Student: The target is a GNAT family N-acetyltransferase from Acetobacterium, possibly just one domain of it, and the binder is a nanobody.

Target: MGDIMETIHEGKNKFYIGADEDDPIAQVNFSLENENKIVIEHVYVSRELREQGIGKILVEKMVDYAREEHKKITSRCSYADEILTKNKEYADIYEQQ

Starting nanobody: QVQLVESGGGLVQAGGSLRLSCAASGRTRSIKAVGWFRQAPGKEREIVGAIRLVIDKTYYADSVRGRVTISRDYAQNTVYLQMNSLKPEDTAVYYCAAITYHVIFGISNEEVYNYWGQGTQVTVSS

Where do they meet?

Tutor: Mainly along a target helix bearing Lys56, Glu60, Lys61 and Asp64, and the neighboring N-terminal stretch around Glu6 and Ile8. The nanobody's CDR1 and CDR2 face the helix, while CDR3 reaches both regions. Numbering is sequential along each chain, without an antibody scheme. All structures and binding effects here are calculated, and none is measured.

Student: What does H102Y do, in CDR3?

Tutor: It is predicted to be tolerated, with no real gain, so the starting design remains the current lead. Like histidine, tyrosine lies against the target's Ile8, Glu60 and Lys61 and hydrogen-bonds to Asp64. It adds contact with Ile57 and a backbone hydrogen bond to Thr7, without evident benefit.

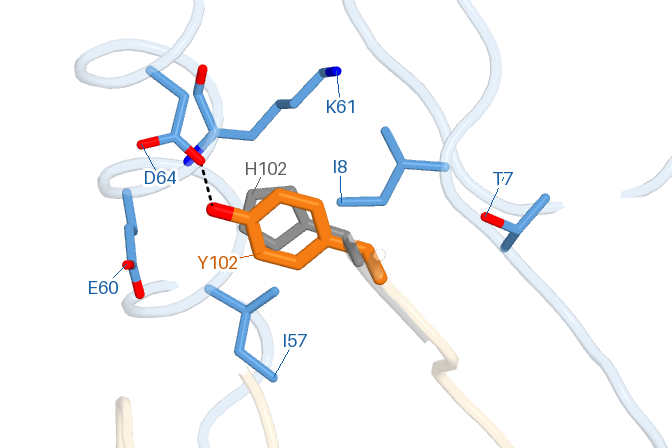
H102Y, with the old side chain in gray, the new in orange, and target residues including Ile8 and Asp64 in blue. Here and below, any dashes link polar atoms that lie close in one sampled model; the text goes by what most predictions agree on, which may be fewer bonds.

Student: And V54A, in CDR2?

Tutor: The calculation disfavors it. Valine rests against the target's Lys56 and Glu60, whereas the alanine variant cannot be placed reliably. A methyl group probably covers too little of their hydrocarbon stems.

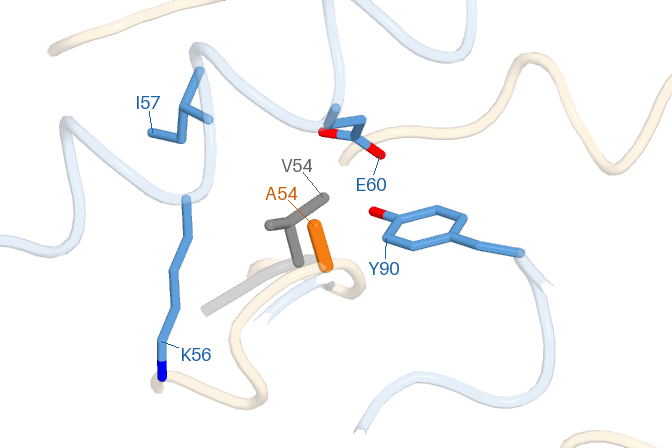
V54A beside the target's Lys56, Ile57 and Glu60.

Student: How does V103Y fare in CDR3?

Tutor: It is expected to reduce affinity sharply. Valine only grazes the target's Met5 and Glu6, and tyrosine leaves the binding arrangement uncertain. The ring may be too bulky, though the contacts do not establish that.

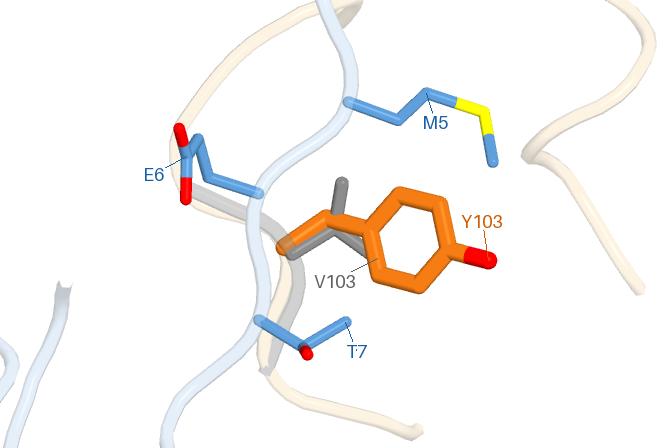
V103Y near the target's Met5, Glu6 and Thr7.

Student: What about I104T next door?

Tutor: That is predicted to be very damaging. Isoleucine nestles among the target's Glu6, Thr7, Ile8 and Ile17, with a backbone-to-backbone hydrogen bond to Glu6. Threonine yields no dependable complex, plausibly because it is too small and polar for this partly hydrophobic patch.

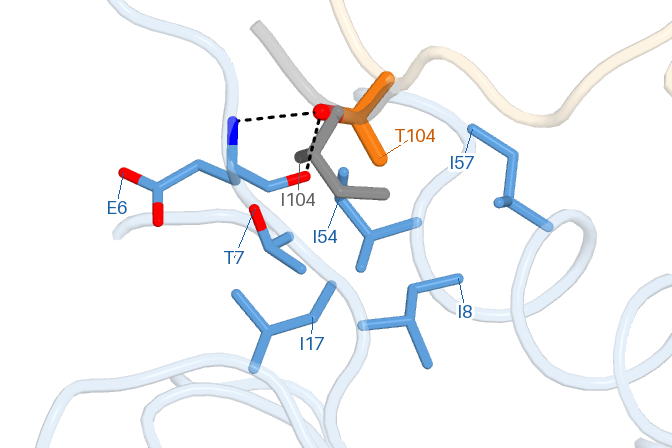
I104T among the target's Glu6, Thr7, Ile8 and Ile17.

Student: And V103S?

Tutor: It is strongly disfavored by the calculation, again with no trustworthy placement. Since larger and smaller replacements both suffer, valine's light touch on the target's Met5 and Glu6 explains little. Its branched shape may support the loop.

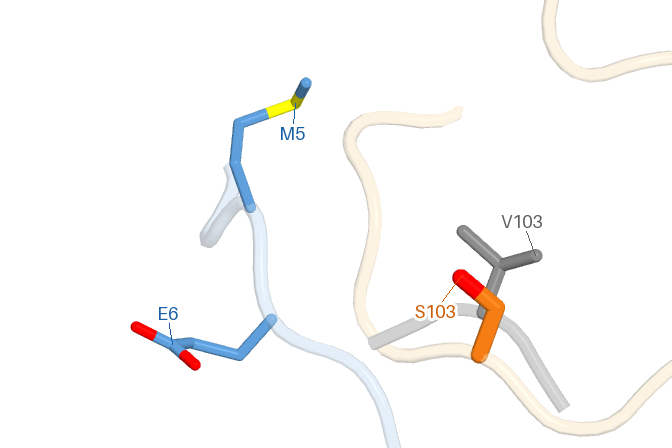
V103S near the target's Met5 and Glu6.

Student: What happens with N109L, further along CDR3?

Tutor: It is expected to enhance affinity greatly, and this candidate becomes the current lead. Asparagine has no consistent target partner, but leucine leans on Asp3. The binder's His102 also reaches Ile57 and its Phe105 gains a backbone hydrogen bond with Glu6, although framework Tyr74 leaves Glu89. Leucine may help settle the whole loop against the target.

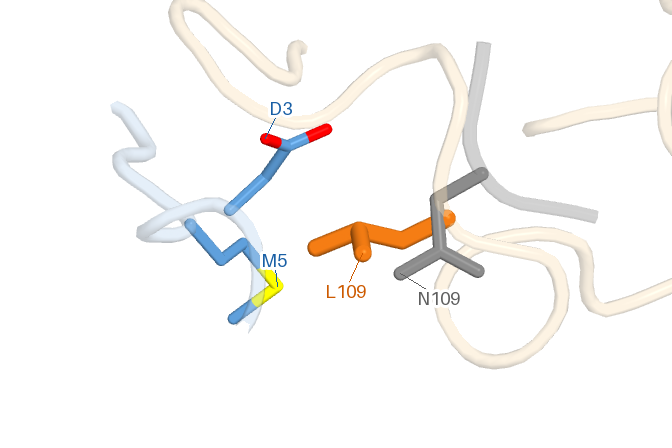
N109L with the target's Asp3 and Met5.

Student: What does V54A do with Leu109 in place?

Tutor: The calculation disfavors it heavily. Valine here touches the target's Lys56, Ile57 and Glu60, while alanine merely brushes Glu60. That supports the idea that this position needs enough bulk to reach the helix.

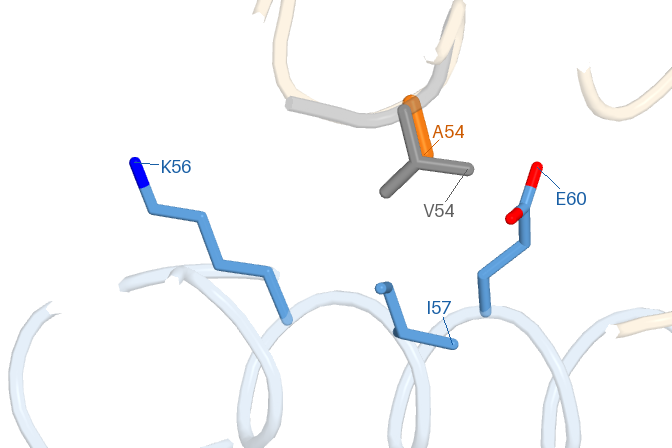
V54A opposite the target's Lys56, Ile57 and Glu60.

Student: How about H102Y/V112P, both in CDR3?

Tutor: The pair is predicted to be advantageous, and both mutations enter the current lead. Tyr102 keeps histidine's contacts except the target's Ile57, and proline touches Met1 where valine touched Met5. Salt bridges form from the binder's Arg29 to Asp92 and its Arg72 to Glu89, and its Lys32 settles against Glu60. Meanwhile, the binder's Val54 loses Ile57, and its Ile104 and Phe105 lose their backbone bonds to Glu6. H102Y alone was neutral in a different background, so the credit cannot be assigned.

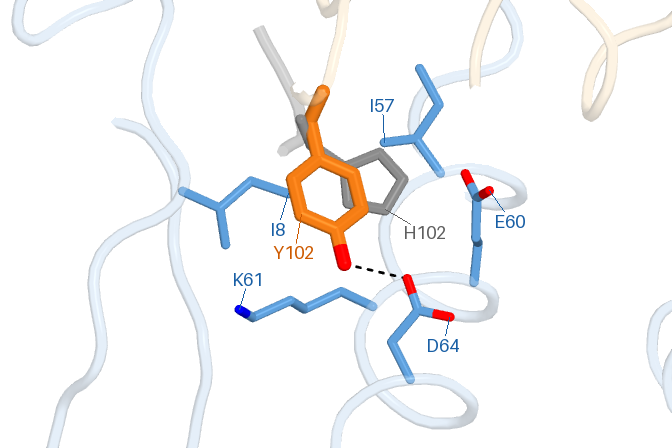
H102Y, one mutation of the pair, with the target's Ile8, Glu60, Lys61 and Asp64.

Student: And R52Q, in CDR2?

Tutor: The calculation favors it, so Gln52 joins the current lead. Both side chains just skim the target's Ile57, which the binder's Tyr102 now contacts again. Direct contacts say little, but removing a long, charged residue beside a hydrophobic one may help.

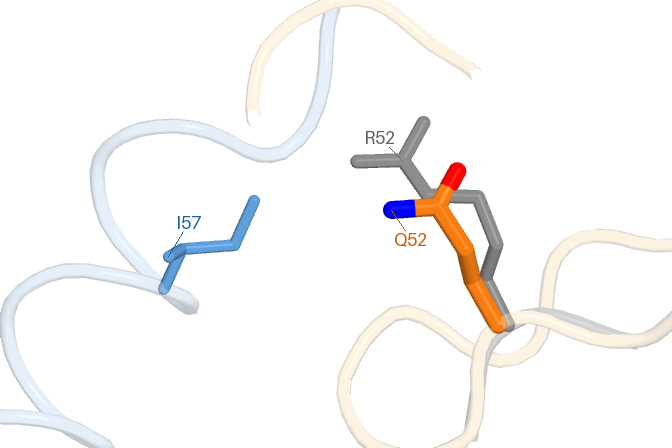
R52Q near the target's Ile57.

Student: What is the outcome of Y102Q?

Tutor: A large reduction in affinity is expected. Glutamine keeps the hydrogen bond to the target's Asp64 and touches Ile8, Ile57 and Lys61, but loses Glu60. The nanobody shifts, and its Arg72 parts from Glu89. The hydrogen bond apparently cannot stand in for a broad ring.

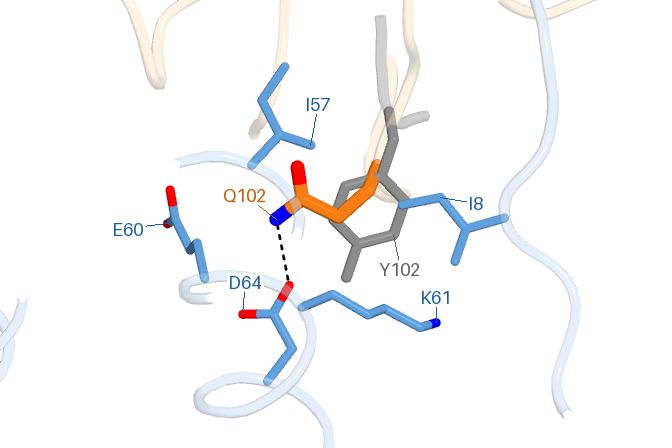
Y102Q with the target's Ile8, Ile57, Glu60, Lys61 and Asp64.

Student: What about K32Y, in CDR1?

Tutor: It is predicted to be severely damaging. Lysine forms salt bridges with the target's Glu60 and Asp64, and with tyrosine the docking becomes uncertain. This acidic patch probably needs a positive partner.

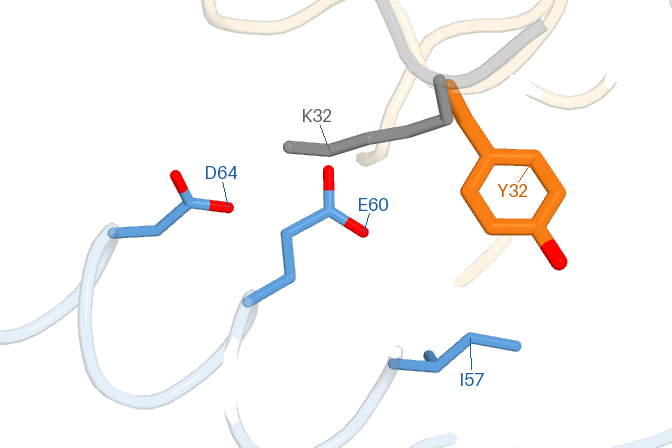
K32Y laid onto the earlier design's pose, with the target's Ile57, Glu60 and Asp64.

Student: And Y102N?

Tutor: This candidate is strongly disfavored by the calculation. Asparagine retains the target's Ile8 and Lys61 but loses Ile57, Glu60 and the Asp64 hydrogen bond, and the binder moves. It seems too short to span the site as tyrosine does.

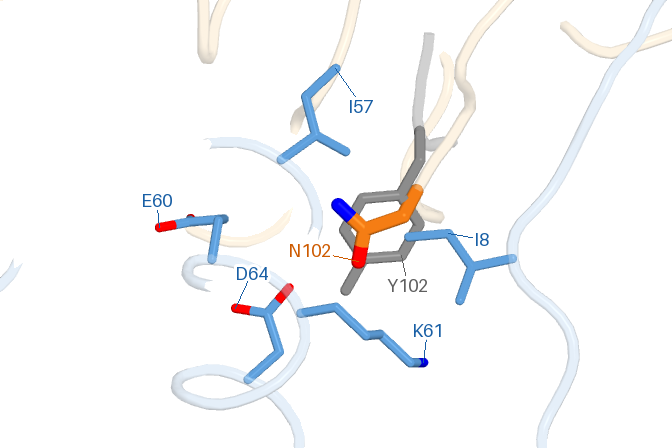
Y102N with the target's Ile8, Ile57, Glu60, Lys61 and Asp64.

Student: How does I55T fare in CDR2?

Tutor: It is predicted to be tolerated, leaving the current lead unchanged. Isoleucine touches the target's Gly53, Lys56 and Ile57, and threonine only Gly53. The lost contacts seem to contribute little.

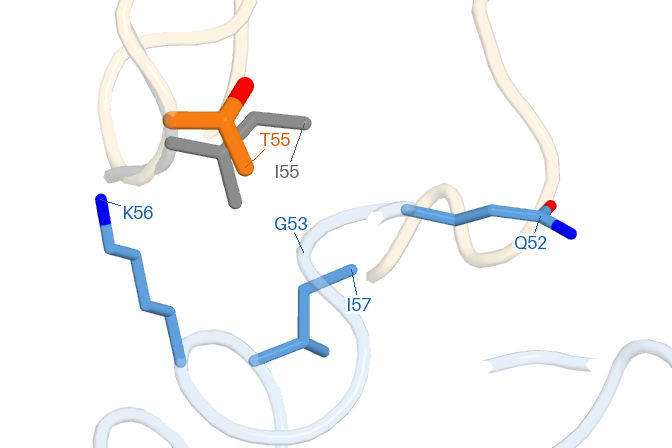
I55T beside the target's Gly53, Lys56 and Ile57.

Student: What does I104Y do?

Tutor: Affinity is expected to fall steeply. In the current lead, isoleucine fits among the target's Glu6, Thr7, Ile17 and Ile54. Tyrosine only grazes Ile4, Met5 and Gln52, and the binder's Phe105 loses the target's Ile54. The ring apparently does not fit the same recess.

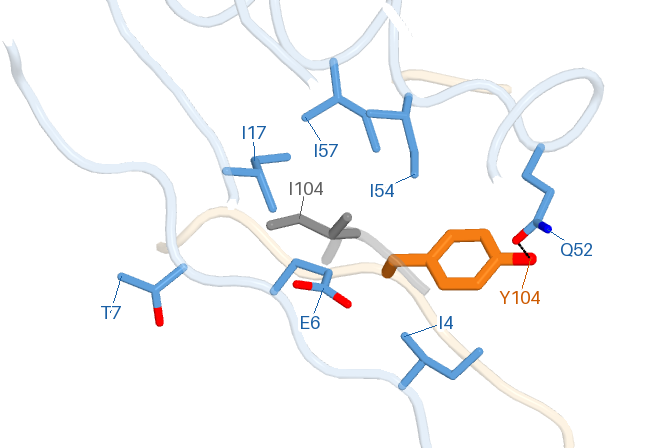
I104Y with the target's Ile4, Glu6, Ile17, Gln52 and Ile54.

Student: And Y102D?

Tutor: The calculation weighs heavily against it. Aspartate gains a salt bridge with the target's Lys61 and keeps Ile8, but loses Ile57 and Glu60 and brings a negative charge near Asp64. Repulsion probably compounds the loss of the ring.

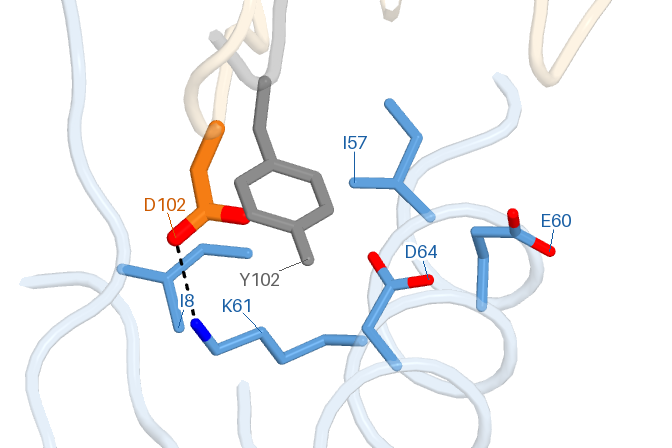
Y102D with the target's Ile8, Glu60, Lys61 and Asp64.

Student: What about I104N?

Tutor: It is predicted to be highly damaging. Asparagine hydrogen-bonds to the target backbone at Met5 and Glu6, but gives up Thr7, Ile17 and Ile54. Together with threonine and tyrosine, this suggests that the spot needs both hydrophobicity and the proper size.

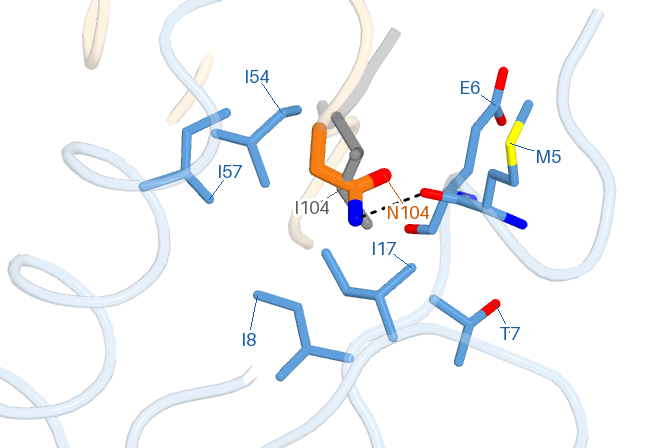
I104N with the target's Met5, Glu6, Ile17 and Ile54.

Student: How does Q52V compare?

Tutor: Affinity is expected to stay about the same, and the current lead keeps glutamine. Valine has no lasting target contact, and the binder's Ile55 loses Ile57. The earlier gain may therefore owe more to removing arginine than to glutamine itself.

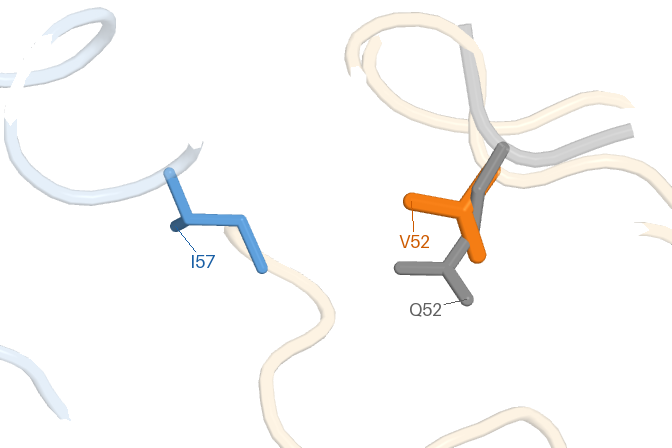
Q52V near the target's Ile57.

Student: And P112L?

Tutor: It is markedly disfavored by the calculation. Leucine touches the target's Met5 instead of Met1, and the binder's Arg29 and Arg72 lose their salt bridges to Asp92 and Glu89. Proline's rigidity may hold CDR3 in a shape that suits the wider interface.

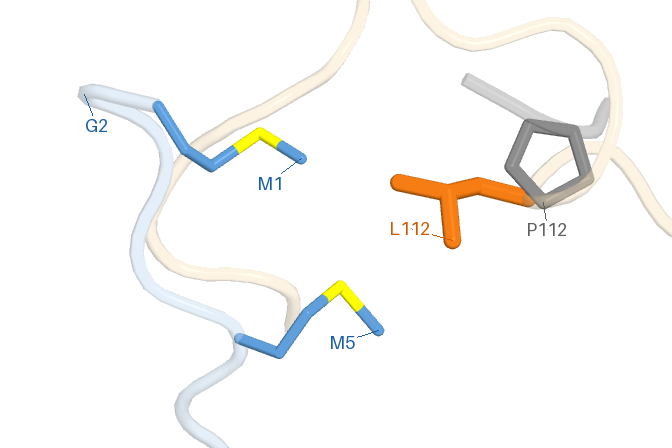
P112L with the target's Met1, Gly2 and Met5.

Student: Which design comes out best overall?

Tutor: The one carrying R52Q/H102Y/N109L/V112P. The calculation favors it strongly over the start and models its interface with confidence.

Final nanobody: QVQLVESGGGLVQAGGSLRLSCAASGRTRSIKAVGWFRQAPGKEREIVGAIQLVIDKTYYADSVRGRVTISRDYAQNTVYLQMNSLKPEDTAVYYCAAITYYVIFGISLEEPYNYWGQGTQVTVSS

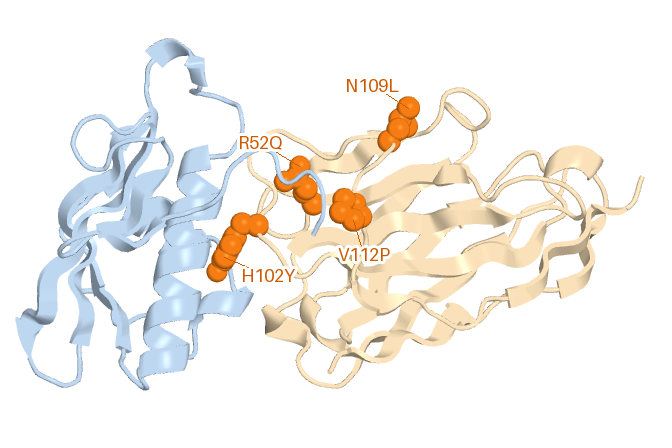
The whole final complex, with the target in pale blue, the binder in pale orange, and side chains that differ from the start as orange spheres.

Student: So what does this target want from a binder?

Tutor: The predictions favor a positive charge at binder position 32, facing the target's Glu60 and Asp64, and an aromatic ring at 102 that spans Ile8 and the helix while hydrogen-bonding to Asp64. They favor branched hydrophobic residues at 54, against the helix, and at 104, against the target's Ile17 and Ile54. In CDR3 they also prefer Val103, Leu109 and Pro112, perhaps for loop shape as much as contact. Position 52 does better with glutamine or valine than with arginine, and 55 accepts threonine.

The predictions argue against shrinking Val54, replacing Lys32 with tyrosine, exchanging Val103 for serine or tyrosine, or swapping Pro112 for leucine. They also disfavor amides or aspartate at 102 and polar or oversized residues at 104, where a new salt bridge or hydrogen bond does not make up for lost packing.